Substitutions in a minibinder against an Arsenophonus WGR domain-containing protein

The starting design is a 91-residue minibinder that rests its first helix and fifth strand against a WGR domain-containing protein from Arsenophonus, of which the sequence here may be a single domain. None of these binders was made or assayed, so all structures and binding effects are computed predictions.

Target sequence: MLMLIWRWGNDSRWYEAELCYDLFGDLLLIQRWGGLGNRLNGQNTKIVSDLLTGVARLHGIDRQRRKRKNPYHRVE

Starting binder: DEPTVTVDGDKITVTVTLDDGTTATMTLERISDNVFEAYIPADDEETLWHIAELYIKAAMKELGDDIRFEIREVPRDGRPGLVITARDLSQ

Residues belong to the binder unless I label them as the target's. Along the helix, E46 and W49 lie against a hydrophobic patch formed by target L51, L52 and V55, while E53, K57 and M60 gather around target Y21. The strand, from I67 to I71, runs beside the target's N-terminus and makes backbone hydrogen bonds with target M1 and M3. Each variant is built on and compared with the best design so far, which I call the reference.

The first substitution is M60E, at a helix methionine that touches target M1 and Y21. Predicted affinity falls, and the variant cannot be placed reliably on the target. The likely problem is a carboxylate, which prefers water, taking over a largely nonpolar contact.

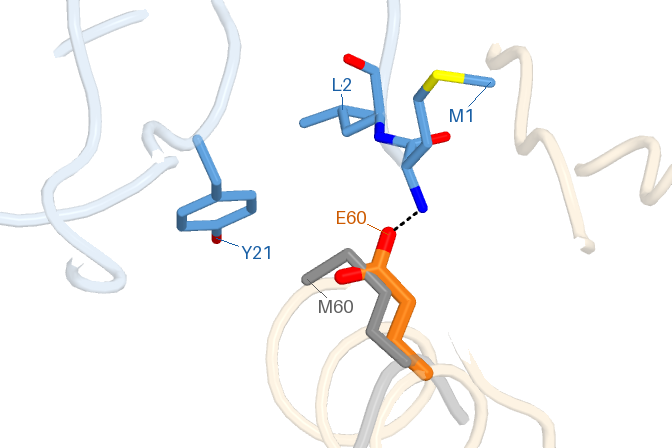
M60E beside target M1, L2 and Y21, with the old side chain in gray, the new one in orange and target residues in blue. The close-ups each come from a single predicted structure, whose polar contacts are dashed; the discussion ignores those that don't recur across predictions.

K57G removes the helix lysine that leans on target Y21. This variant is predicted to bind much more weakly, and its position on the target is uncertain. Glycine offers the tyrosine ring no side chain and also tends to destabilize helices, so either effect could be responsible.

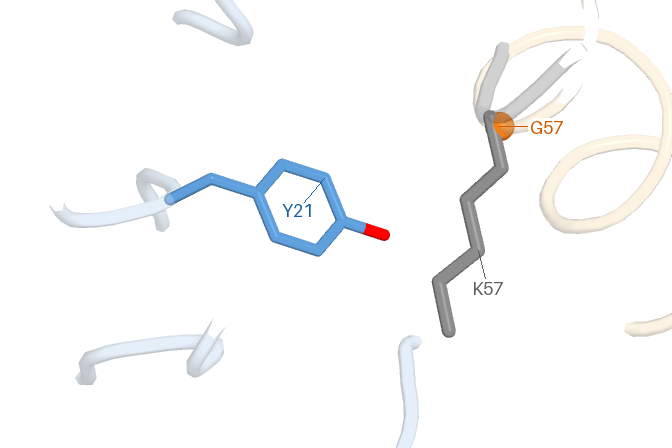
K57G next to target Y21.

E53L/F69M alters both the helix and the strand. E53 hydrogen bonds to target Y21 and the backbone of target L51 while touching target D50 and L51. F69 pairs through its backbone with target M1 and M3 and contacts target L2. The result is a large predicted loss, with no dependable model of the complex. Leucine cannot make the glutamate's side-chain hydrogen bonds and methionine lacks the aromatic ring, but their effects cannot be separated here.

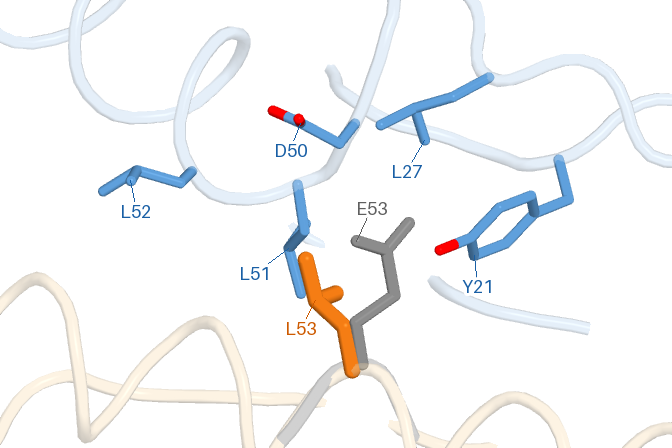
E53L overlaid on the reference pose, with target Y21, L27, D50, L51 and L52.

In W49D/R68K, the residues replaced are the helix tryptophan covering target L51, L52 and V55 and the strand arginine lying against target M1 and M3. Predicted binding is greatly reduced, and no clear binding mode emerges. I would suspect the aspartate, since arginine to lysine is much the milder change, though this pair alone cannot show that.

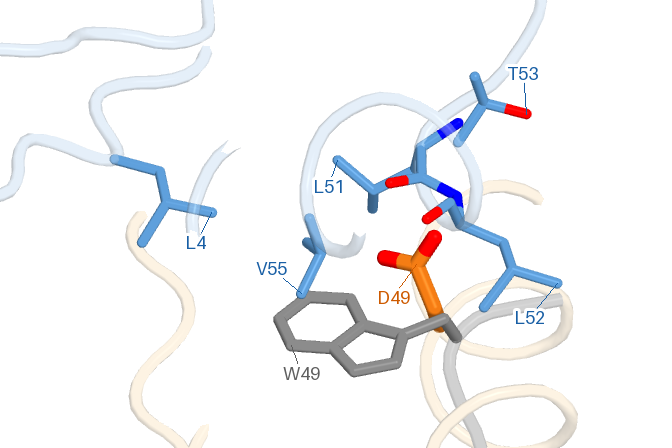
W49D from the double variant, overlaid on the reference pose near target L4, L51, L52 and V55.

W49D alone replaces the same tryptophan over target L51, L52 and V55 and leaves R68 in place. Predicted affinity again falls sharply, and the binder has no reliable placement. W49D is therefore enough to cause a large loss, probably because it swaps a broad nonpolar surface for a small charged group facing hydrophobic side chains.

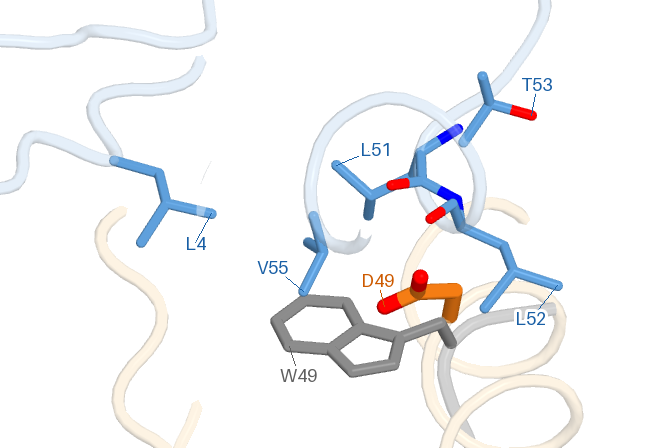
W49D alone, overlaid on the reference pose near target L4, L51, L52 and V55.

E53D/M60L shortens the glutamate that bridges target Y21 and L51, and puts leucine where methionine meets target M1 and Y21. The pair is expected to hurt binding. Yet D53 keeps the same hydrogen bonds and L60 the same neighbors, so the contacts do not explain the loss.

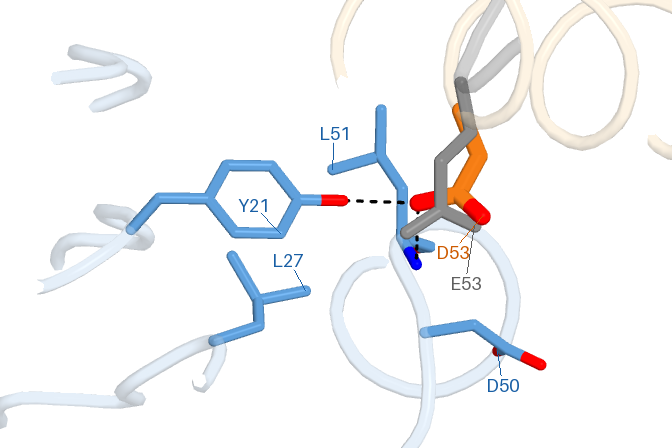
E53D among target Y21, L27, D50 and L51.

F69W enlarges the strand aromatic that touches target L2 and shares backbone hydrogen bonds with target M1 and M3. Predicted affinity rises, and this variant replaces the starting design as the reference. W69 preserves those interactions and also rests against target M1. The larger ring plausibly covers more of the target's hydrophobic N-terminus without disturbing the backbone pairing.

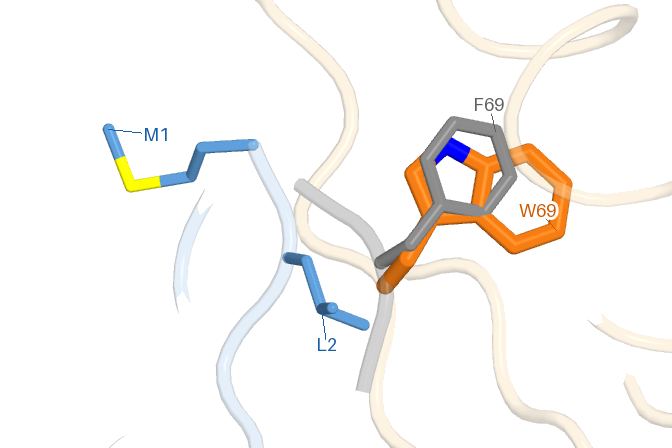
F69W beside target M1 and L2.

E46G/R68T changes a helix glutamate touching target L52 and the arginine that, in this reference, contacts target M3. Predicted binding is essentially unchanged, and neither substitution is kept. G46 only grazes target L52, T68 still meets target M3, and W69 loses its packing against target M1. Unless their effects cancel, neither original side chain seems to contribute much.

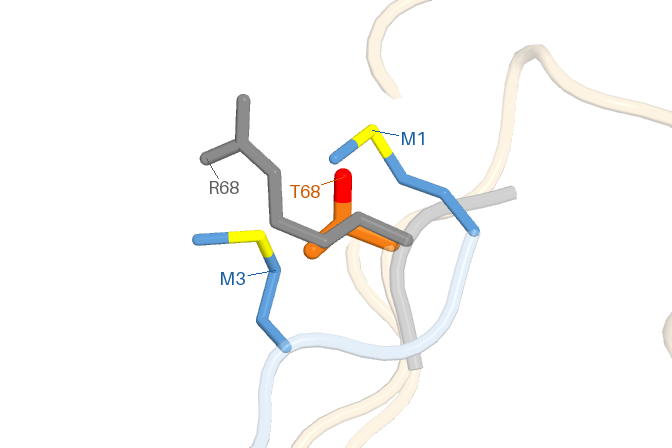
R68T beside target M1 and M3.

E45F/E70H replaces two glutamates at the fringe of the interface: E45 in the helix just brushes target L52, and E70 in the strand now hardly reaches target M3. The variant is predicted to bind more tightly and becomes the reference, with F69W retained. F45 lies against L52, V55, A56 and H59 on the target's helix, and H70 makes fuller contact with target M3. Extending the hydrophobic interface with a phenyl ring is an appealing explanation, although either substitution could contribute.

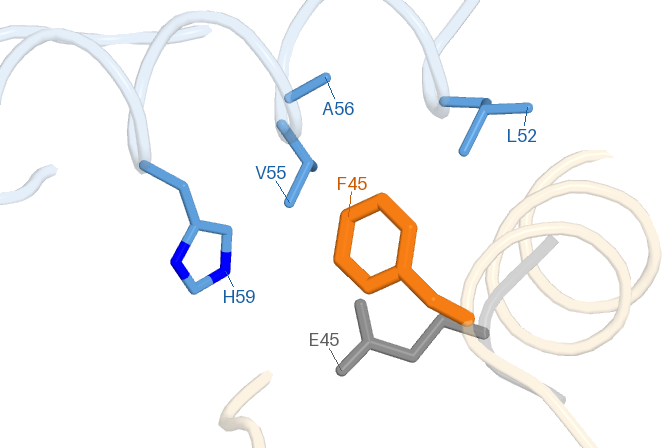
E45F with target L52, V55, A56 and H59.

F45Q puts glutamine in place of that ring on target L52, V55, A56 and H59, keeping H70. Predicted affinity falls steeply. Q45 retains only a glancing contact with target L52. This single change shows that the phenylalanine matters, presumably because a flexible polar amide cannot bury that face of the target helix as the ring does.

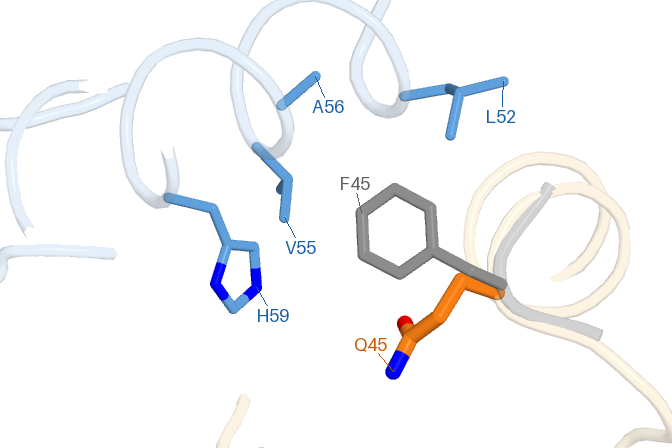
F45Q with target L52, V55, A56 and H59.

E46W/E73H replaces the glutamate beside target L52 and a strand glutamate that, in the reference, hydrogen bonds to target H59. A large predicted loss follows, and the binding mode becomes uncertain. Tryptophan might crowd the neighboring F45 and W49, or histidine might fail to replace the hydrogen bond, but without a trustworthy structure both are guesses.

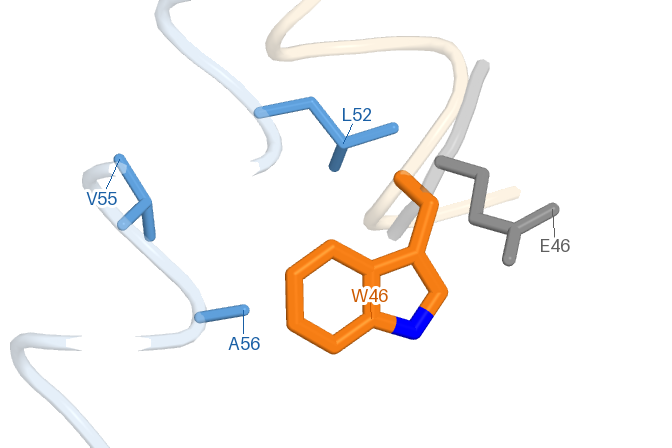
E46W overlaid on the reference pose, with target L52, V55 and A56.

With F45L, a smaller aliphatic side chain replaces the ring that spans target L52, V55, A56 and H59. Predicted binding is reduced. L45 makes no consistent contact with the target, which suggests that being hydrophobic is not enough here and that the ring's reach or flat shape counts too.

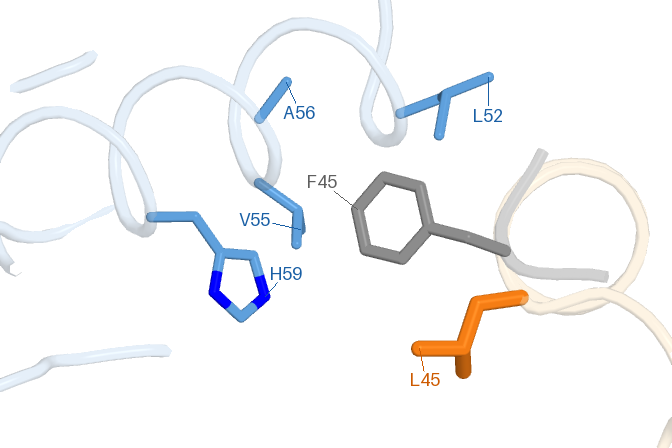
F45L with target L52, V55, A56 and H59.

E46I/E73D puts isoleucine at the contact with target L52 and shortens the acid that bonds to target H59. This variant is predicted to bind far more weakly. I46 still touches target L52, but D73 loses the hydrogen bond and only skims target W6 and R74. Elsewhere, F45 loses target A56, R68 loses target M3, and E53 sits close to the like-charged target D50, although I71 gains a backbone hydrogen bond with target M3. Aspartate may be too short to reach the histidine, but the isoleucine and these wider shifts could share the blame.

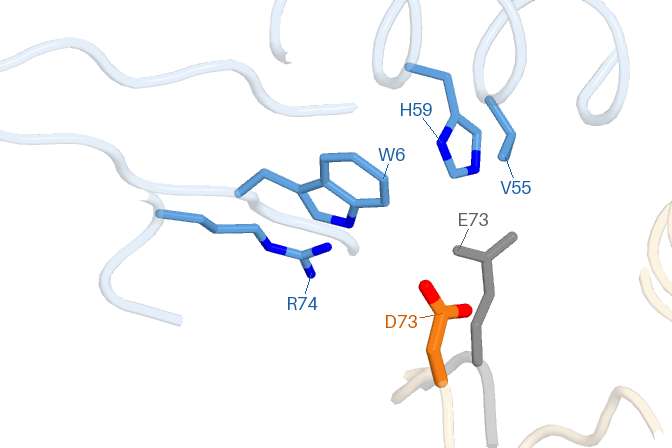
E73D among target W6, V55, H59 and R74.

F45W/K57L enlarges the ring on target L52, V55, A56 and H59 and swaps the lysine on target Y21 for leucine. Predicted affinity drops a long way. The binder adopts a different pose, in which W45 has no stable target contact and L57 meets target L52. Perhaps the indole fits the phenylalanine's site poorly, or the new leucine favors another hydrophobic partner.

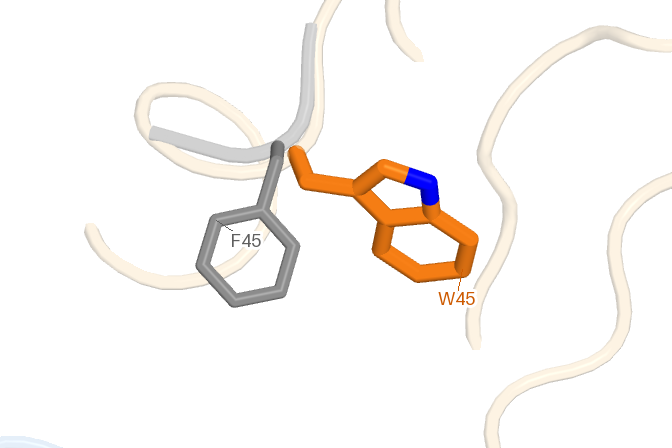
F45W with the reference binder overlaid on the new pose, where no target residue is near enough to draw.

W49M/I67M changes the tryptophan, which now touches target L4 as well as L51, L52 and V55, and the strand isoleucine whose backbone bonds to target M1. The outcome is a predicted loss. M49 keeps the contacts on the target helix but not target L4, M67 keeps the backbone bond, and I71 picks up target L51. Methionine probably fills the tryptophan's space only in part, though I67M may also carry a cost.

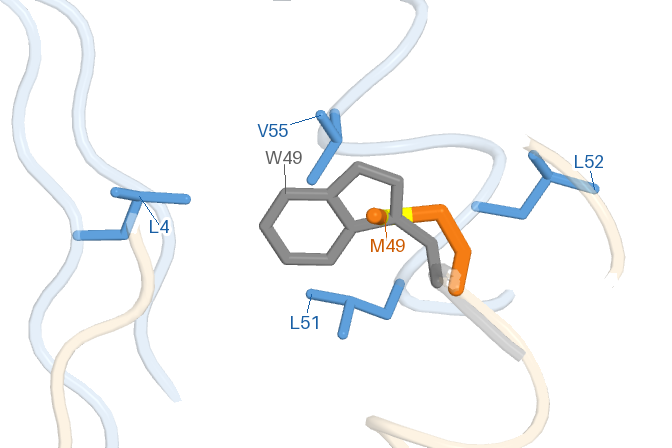
W49M against target L4, L51, L52 and V55.

E53H/H70W replaces the glutamate bonded to target Y21 and the target L51 backbone, along with the histidine on target M3. Weaker binding is predicted. H53 still touches target D50 and L51 and keeps the bond to the backbone, but loses the one to target Y21. W70 stays on target M3, and I56 gains contact with target L51. The missing tyrosine bond is a plausible cause, but it is not isolated from H70W.

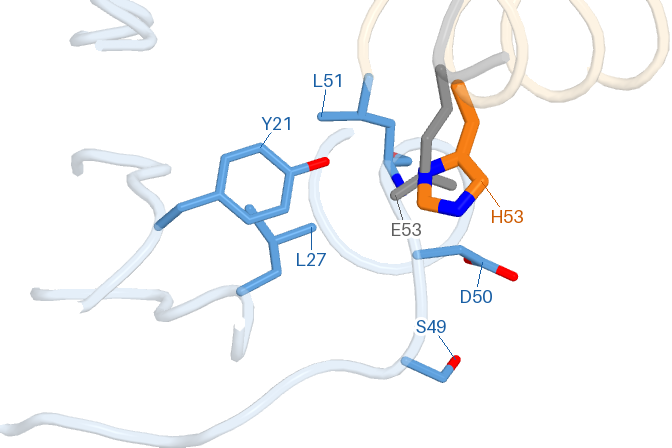
E53H among target Y21, L27, S49, D50 and L51.

W49L/I67W shrinks the side chain over target L4, L51, L52 and V55 and enlarges the residue paired with target M1. Together they are expected to hurt binding badly. L49 misses target L4, while W67 loses the backbone hydrogen bond and scarcely meets target M1. F45 also loses target A56, though I71 gains target L51. Thinner hydrophobic coverage and a loosened strand end may both contribute.

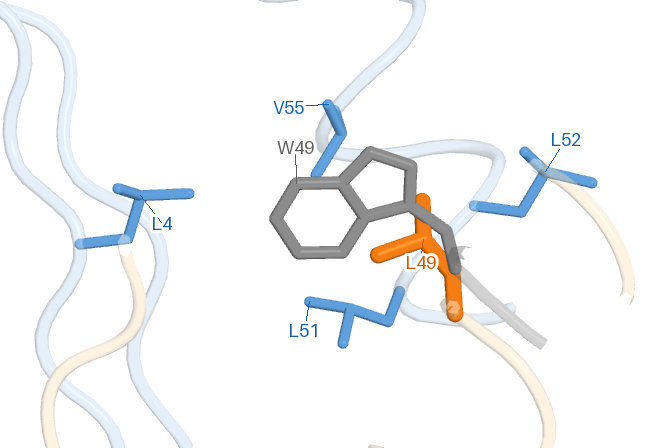
W49L against target L4, L51, L52 and V55.

E53L/H70I puts aliphatic side chains in place of the glutamate linking target Y21 and L51 and the histidine beside target M3. Predicted binding is strongly reduced, and the complex cannot be modelled with confidence. Both variants containing E53L fare this way, which fits a need for hydrogen bonding at position 53, although each carries a second substitution.

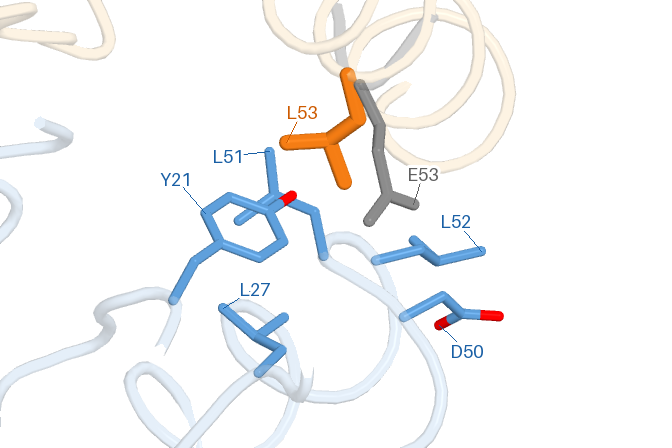
E53L overlaid on the reference pose, near target Y21, L27, D50, L51 and L52.

I67V/R68E trims the residue whose backbone bonds to target M1 and reverses the charge of its neighbor, which in this reference touches target M1 and M3. Predicted binding is improved, and both substitutions are kept. V67 and E68 make the same contacts as the residues they replace, so the contacts offer no explanation, and neither substitution can be credited alone.

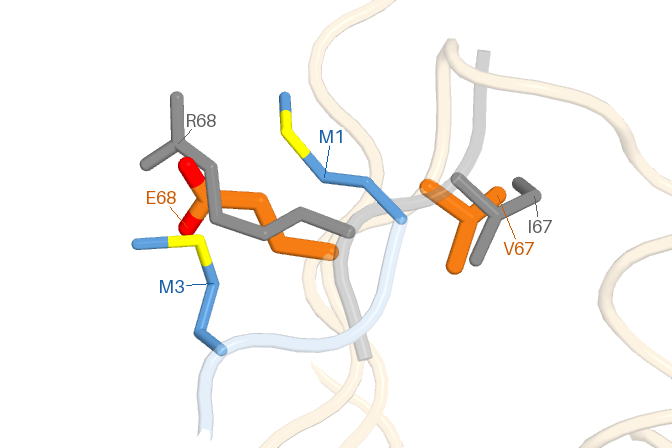
I67V and R68E beside target M1 and M3.

The best design overall is therefore E45F/I67V/R68E/F69W/E70H. It is predicted to bind much more tightly than the starting design, and its interface is modelled with confidence.

Final binder: DEPTVTVDGDKITVTVTLDDGTTATMTLERISDNVFEAYIPADDFETLWHIAELYIKAAMKELGDDVEWHIREVPRDGRPGLVITARDLSQ

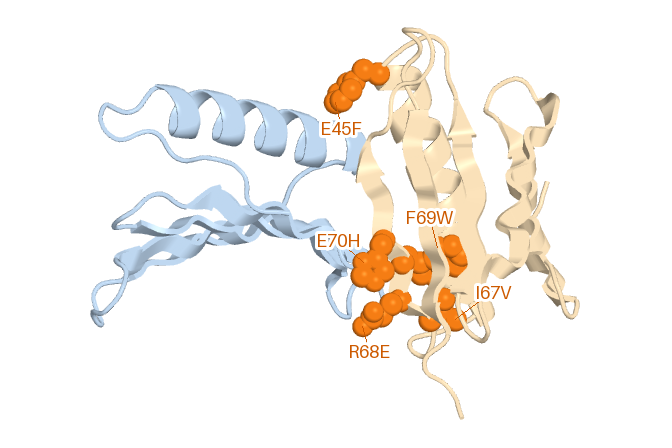
The final complex, with the target in pale blue, the binder in pale orange and side chains that differ from the start as orange spheres.

For this target, the predictions favor aromatic coverage of its helix: phenylalanine at binder position 45 over target L52, V55, A56 and H59, and tryptophan at 49 over target L4, L51, L52 and V55. Around target Y21, they favor keeping E53 for its hydrogen bonds, with the long side chains of K57 and M60 alongside. On the strand, they favor intact backbone pairing with target M1 and M3, tryptophan at 69 against target L2 and, less certainly, E73 reaching target H59. V67, E68 and H70 belong to the preferred combination, but their individual value is unresolved.

The changes to avoid, by the same predictions, are an acidic residue at 49 or 60, a polar or smaller side chain at 45, and glycine at 57. Paired substitutions also argue against shrinking W49, replacing E53 or putting a bulky residue at 67. Extra hydrophobic surface appears to help where it extends a nonpolar contact and leaves the existing hydrogen bonds in place.